Q: What surface does this minibinder cover on its target, alkyl hydroperoxide reductase C?

The target sequence is MAIRIGDEAPDFTAESTEGPLHFHEWIGDKWAILFSHPKDFTPVCTTELGYLAGLKPEFDKRNTRIVGLSIDPVSDHRAWLGDIEETQGHAVNYPMIGDENLVVAKLYDMIHPNAGGGARTAMDNATVRSVFIVGPDKKVKAMLIYPMSAGRNFDEVLRLLDSLQLNAKHTVATPVNWRPGEDVIIPTSVSDEDARKKYPQGFKTLKPYLRTVEQPK

The starting binder is NIFRRAARIARRPGPPSPRNRRILRRTLREAGWAKHAAQESGDPADARLIAALAELMRQIDRRLPR

A: The binder's second and third helices cover a helical stretch of the target from V74 to E86, along with loop residues including K39 and F41. On that stretch, small residues such as S75, A79 and G82 lie among the charged D76, R78, D83 and E86. All structures and binding outcomes here are computed, not measured. Each mutant is built on and compared with the reference, the best design so far.

Q: What does R29W do, in the binder's second helix?

A: Predicted affinity falls sharply. R29 lies against target G82 and forms salt bridges with target D83 and E86, whereas the mutant has no reliably modelled binding position. Tryptophan is bulky and uncharged, so it probably cannot stand in for arginine beside those acids.

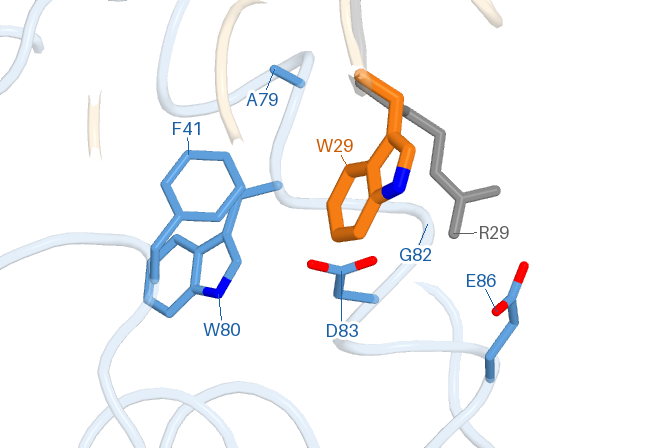
R29W overlaid on the reference pose near target G82, D83 and E86, with the old side chain gray, the new one orange and target residues blue. Throughout, dashed lines are the polar contacts of just the one model drawn; the text goes by what most predictions agree on, which may be fewer bonds.

Q: And R29F together with R66E, at the binder's tail?

A: The pair is predicted to be very damaging. R66 sits against target R78, a like charge, so glutamate might seem helpful there. But phenylalanine cannot keep R29's salt bridges, and no convincing complex emerges. The effect of R66E alone is unknown.

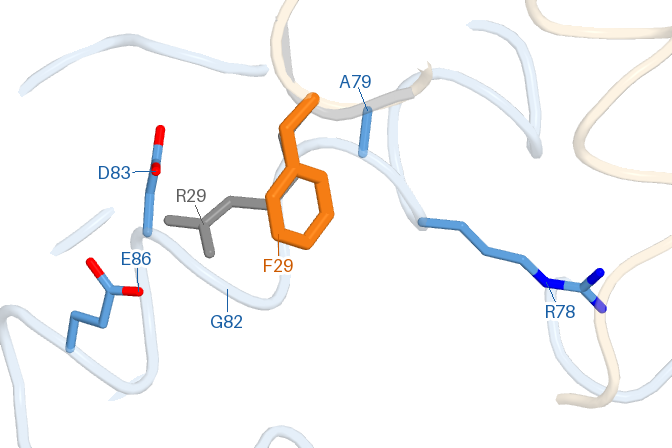
R29F overlaid on the reference pose near target G82, D83 and E86.

Q: What about G32R with K35H, both in the second helix?

A: They are predicted to diminish binding greatly. G32 just grazes target F41 and A79, and K35 forms a salt bridge with target D76. The mutant's placement is uncertain. Arginine may crowd a spot suited to glycine, while the shorter, mostly neutral histidine may lose the bridge.

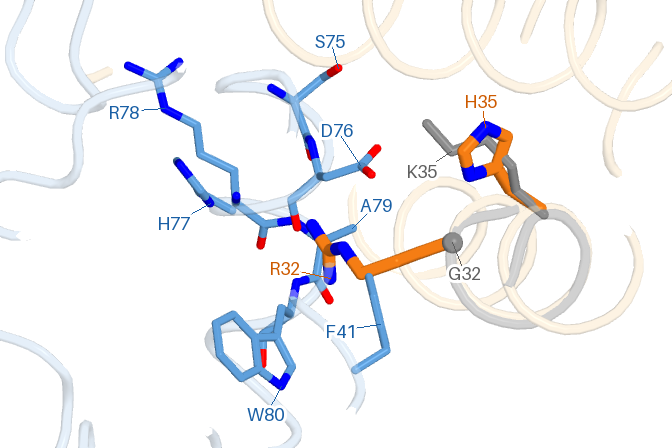
G32R and K35H overlaid on the reference pose near target F41, D76 and A79.

Q: How does D61L fare, in the third helix?

A: It brings a large fall in predicted affinity. D61 rests against target S75 and forms a salt bridge with target R78. With leucine, the binder has no dependable pose, plausibly because a hydrocarbon side chain offers that arginine no polar partner.

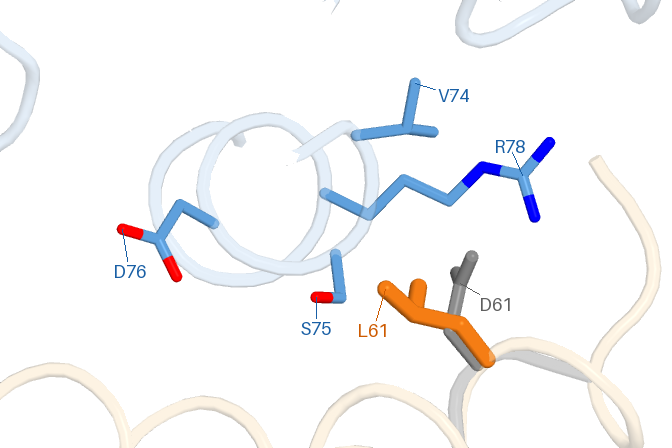
D61L overlaid on the reference pose near target S75 and R78.

Q: What happens with L28A and M57H?

A: This mutant is predicted to be severely damaging to binding. L28, in the second helix, nestles against target R78 and A79, while M57, in the third, covers target S75 and D76. The new contacts are unclear. Shrinking one hydrophobic side chain and making the other polar may loosen the fit, though either could be responsible.

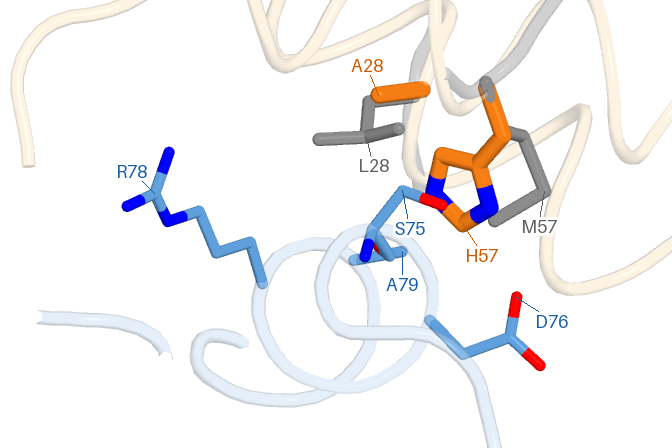
L28A and M57H overlaid on the reference pose near target S75, D76, R78 and A79.

Q: What does R29K give?

A: Predicted affinity falls, though less than with tryptophan. Lysine only brushes target A79 and D83, and both salt bridges disappear. Positive charge alone therefore seems insufficient: arginine's longer reach and broad, forked tip may be what lets it engage target D83 and E86 together.

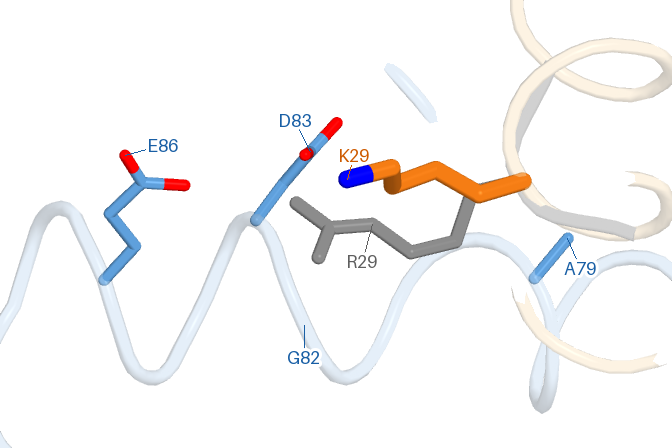
R29K beside target A79, G82, D83 and E86.

Q: And D61Q?

A: It is predicted to diminish binding sharply. No trustworthy pose takes the place of the one in which D61 pairs with target R78. Glutamine can form hydrogen bonds, but it is neutral and one carbon longer, which may put its polar end in an unhelpful spot.

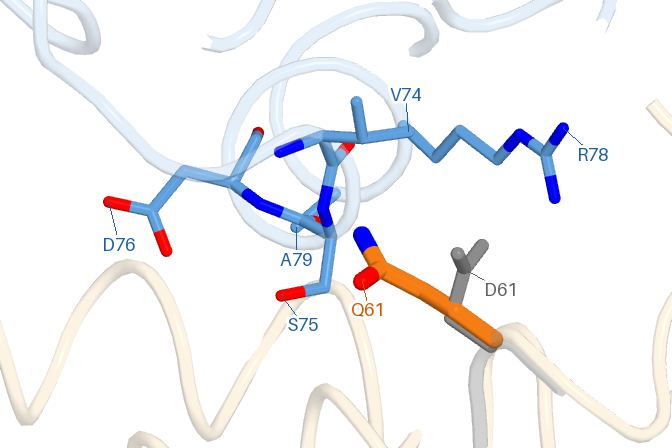
D61Q overlaid on the reference pose near target V74, S75 and R78.

Q: How about H36M with M57T?

A: A steep loss of affinity is predicted. H36, in the second helix, leans on target F41, and M57 on target S75 and D76. The mutant cannot be placed with confidence. Losing histidine's ring, or methionine's reach at position 57, could explain this, but the two are not separated.

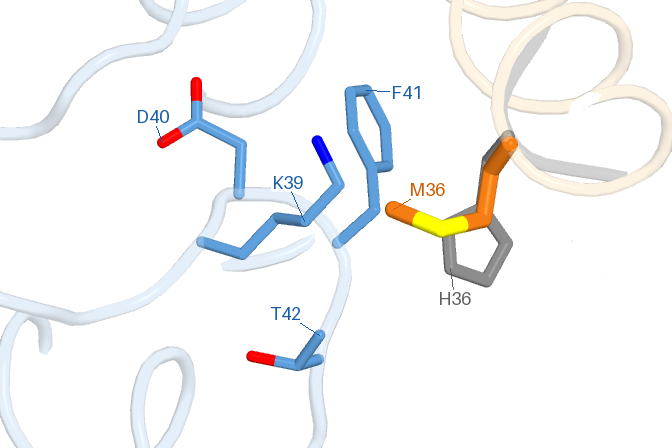
H36M beside target K39, D40 and F41.

Q: What does D61N do?

A: It is predicted to be advantageous, and this mutant becomes the reference. Asparagine stays against target S75 and exchanges the salt bridge to target R78 for a hydrogen bond. Given the leucine and glutamine results, a short polar side chain seems to matter more than charge. The contacts do not explain why asparagine outperforms aspartate.

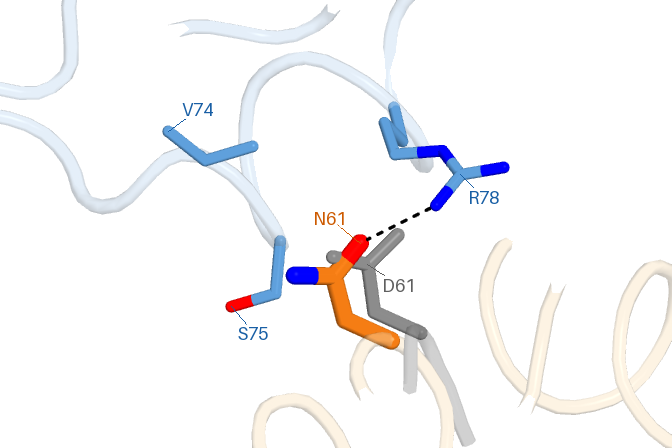
D61N beside target V74, S75 and R78.

Q: With N61 in place, what about R29Y and R66N?

A: Predicted affinity drops a long way. In this reference, R66 touches target G19, while R29 still bridges target D83 and E86. The mutant has no well-defined pose. Losing those bridges fits the earlier results at position 29, although R66N may contribute.

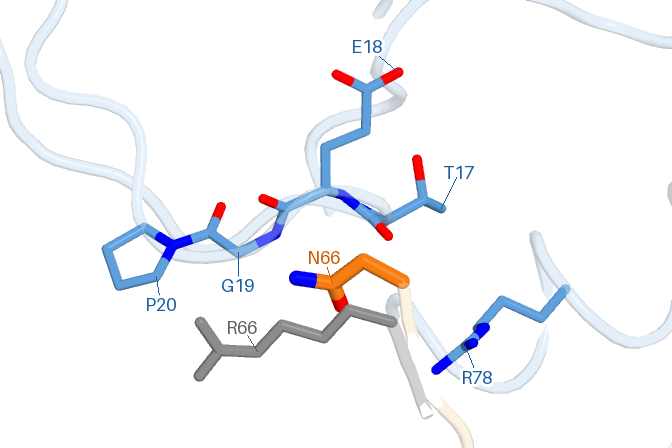
R66N beside target E18, G19 and R78.

Q: How does H36Y fare?

A: The replacement is predicted to be highly damaging. In the reference, H36 both contacts target F41 and hydrogen-bonds to its backbone. Tyrosine keeps the contact but loses the bond, suggesting that histidine's ring nitrogen supplies something an aromatic surface alone cannot.

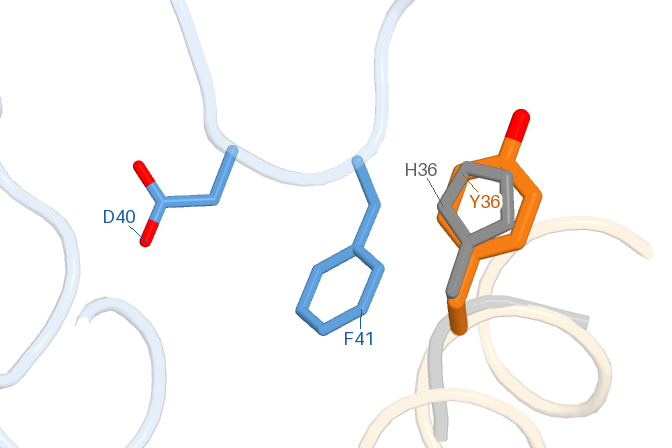
H36Y beside target D40 and F41.

Q: And L28H?

A: Binding is predicted to diminish greatly. Leucine fits against target R78 and A79, whereas histidine leaves the binder's position unresolved. Alanine's methyl group and arginine's hydrocarbon stem can offer a nonpolar surface, which probably suits leucine better than a flat, polar ring.

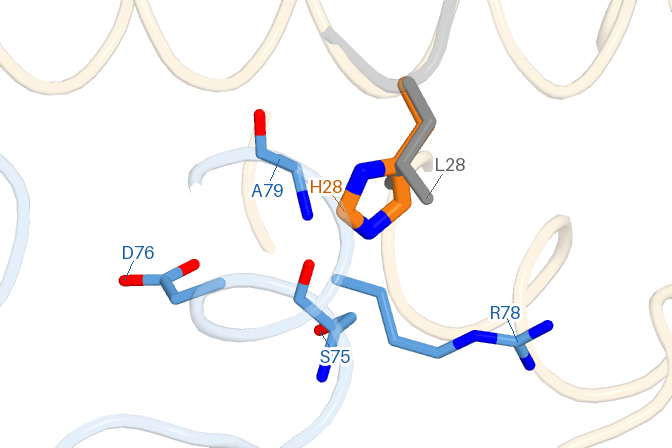
L28H overlaid on the reference pose near target R78 and A79.

Q: What comes of L28Y with N61D?

A: Predicted affinity falls steeply. No reliable pose shows what replaces L28's packing or N61's hydrogen bond to target R78. N61D merely restores the starting residue, which was compatible with a defined complex, so suspicion falls mainly on tyrosine, perhaps too bulky for leucine's place.

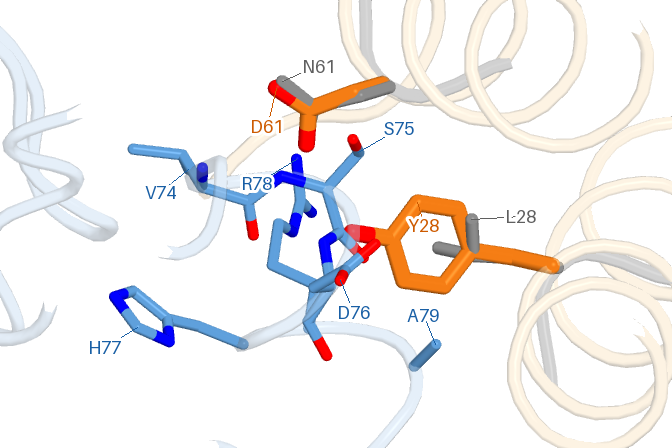
L28Y and N61D overlaid on the reference pose near target S75, R78 and A79.

Q: What about G32I with P65D, in the tail?

A: Together they are predicted to be very damaging. G32 lies close to target F41 and A79, and P65's backbone hydrogen-bonds to target R78; the mutant's contacts are uncertain. Isoleucine may lack room at position 32, as arginine might have, but neither is seen without a second replacement.

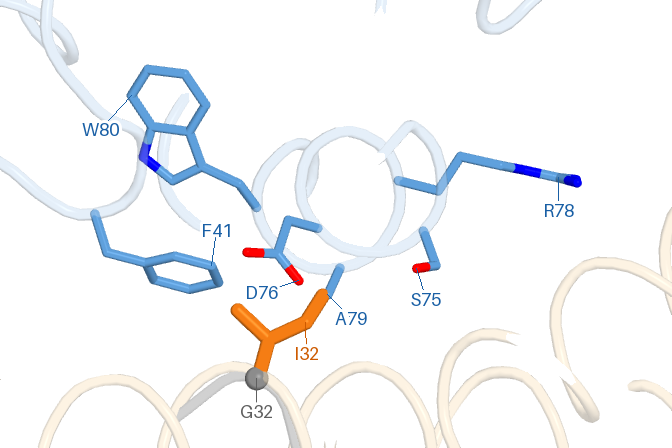
G32I overlaid on the reference pose near target F41 and A79.

Q: And R29N with W33N, in the second helix?

A: The prediction is a large drop in affinity. W33 lies against target F41 and hydrogen-bonds to target D83, one of R29's partners. The mutant yields no credible complex. Two short asparagines probably cannot cover the same ground, though their separate costs are unknown.

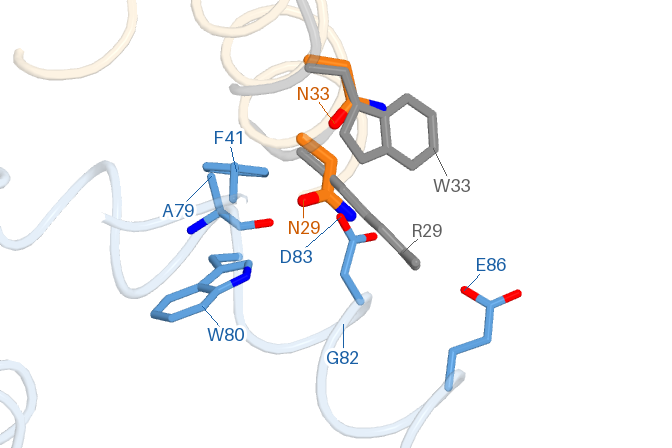
R29N and W33N overlaid on the reference pose near target F41, D83 and E86.

Q: What does R29M give?

A: It is predicted to diminish binding severely. Methionine is long and flexible but cannot form arginine's salt bridges with target D83 and E86, and the pose becomes doubtful. Taken with lysine, this suggests that the position needs both charge and arginine's shape.

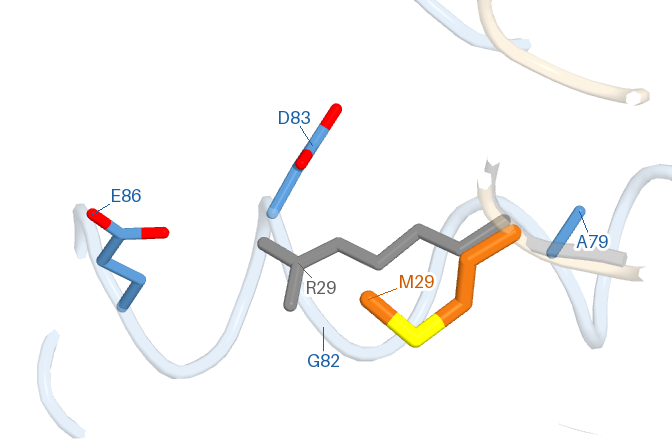
R29M beside target G82, D83 and E86.

Q: How about W33H with P65Q?

A: The pair is predicted to boost binding, and both replacements join N61 in the reference. H33 preserves tryptophan's contact with target F41 and hydrogen bond to target D83, and also presses against D83. Q65 loses proline's backbone bond to target R78 and only skims target S16, G19 and R78. Elsewhere, binder R29 gains packing against target D83, and binder L64 against target R78. The smaller ring may let the interface settle closer, but neither replacement can be credited alone.

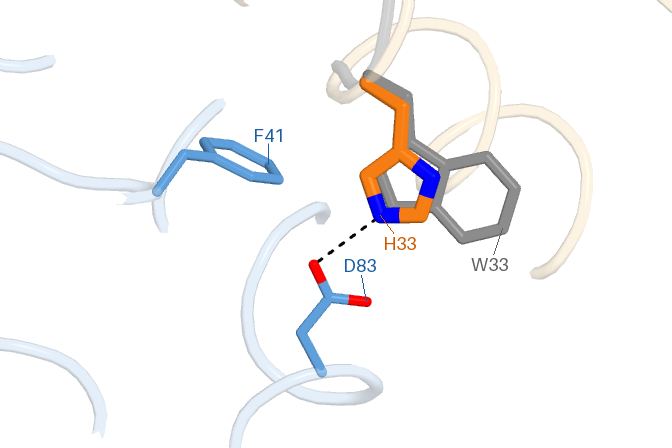
W33H beside target F41 and D83.

Q: What happens with R58E and L64K, in the third helix?

A: Predicted affinity falls, so the reference stands. R58 scarcely reaches target S75; glutamate gains a hydrogen bond there but comes near the like-charged target E100. K64 still contacts target R78, as leucine does, while bringing a positive charge beside it. Repulsion at either site may outweigh the new bond.

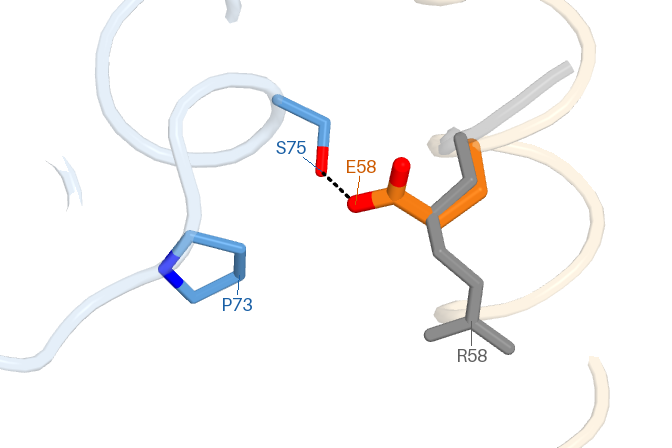
R58E beside target P73 and S75.

Q: Which design comes out best overall?

A: The one carrying W33H, D61N and P65Q. Its predicted binding is far better than the starting binder's, and its interface is modelled with confidence.

Its sequence is NIFRRAARIARRPGPPSPRNRRILRRTLREAGHAKHAAQESGDPADARLIAALAELMRQINRRLQR

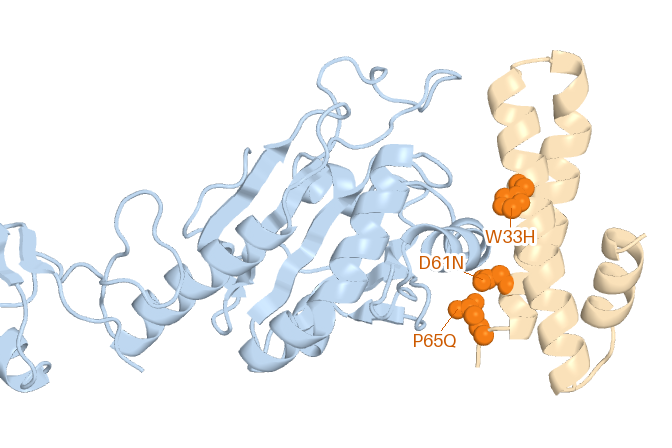
The whole final complex, with the target pale blue, the binder pale orange and side chains that differ from the start as orange spheres.

Q: So what does this target want from a binder?

A: The predictions favor arginine at binder position 29 to span target D83 and E86, leucine at 28 against target R78 and A79, and histidine at 36 to hydrogen-bond to the backbone of target F41. At 61 they favor a short polar side chain facing target R78, preferably asparagine. At 33, a ring that touches target F41 and hydrogen-bonds to target D83 seems suitable, with histidine favored in combination with Q65. Binder G32, K35, M57 and L64 look worth keeping, for a close approach, a salt bridge and hydrophobic packing, although that evidence comes only from paired replacements.

They argue against any of the tested substitutes for R29, even lysine, and against polar rings at 28, tyrosine at 36, and leucine or glutamine at 61. More tentatively, they discourage bulk at 32 and new like charges beside target R78 or E100.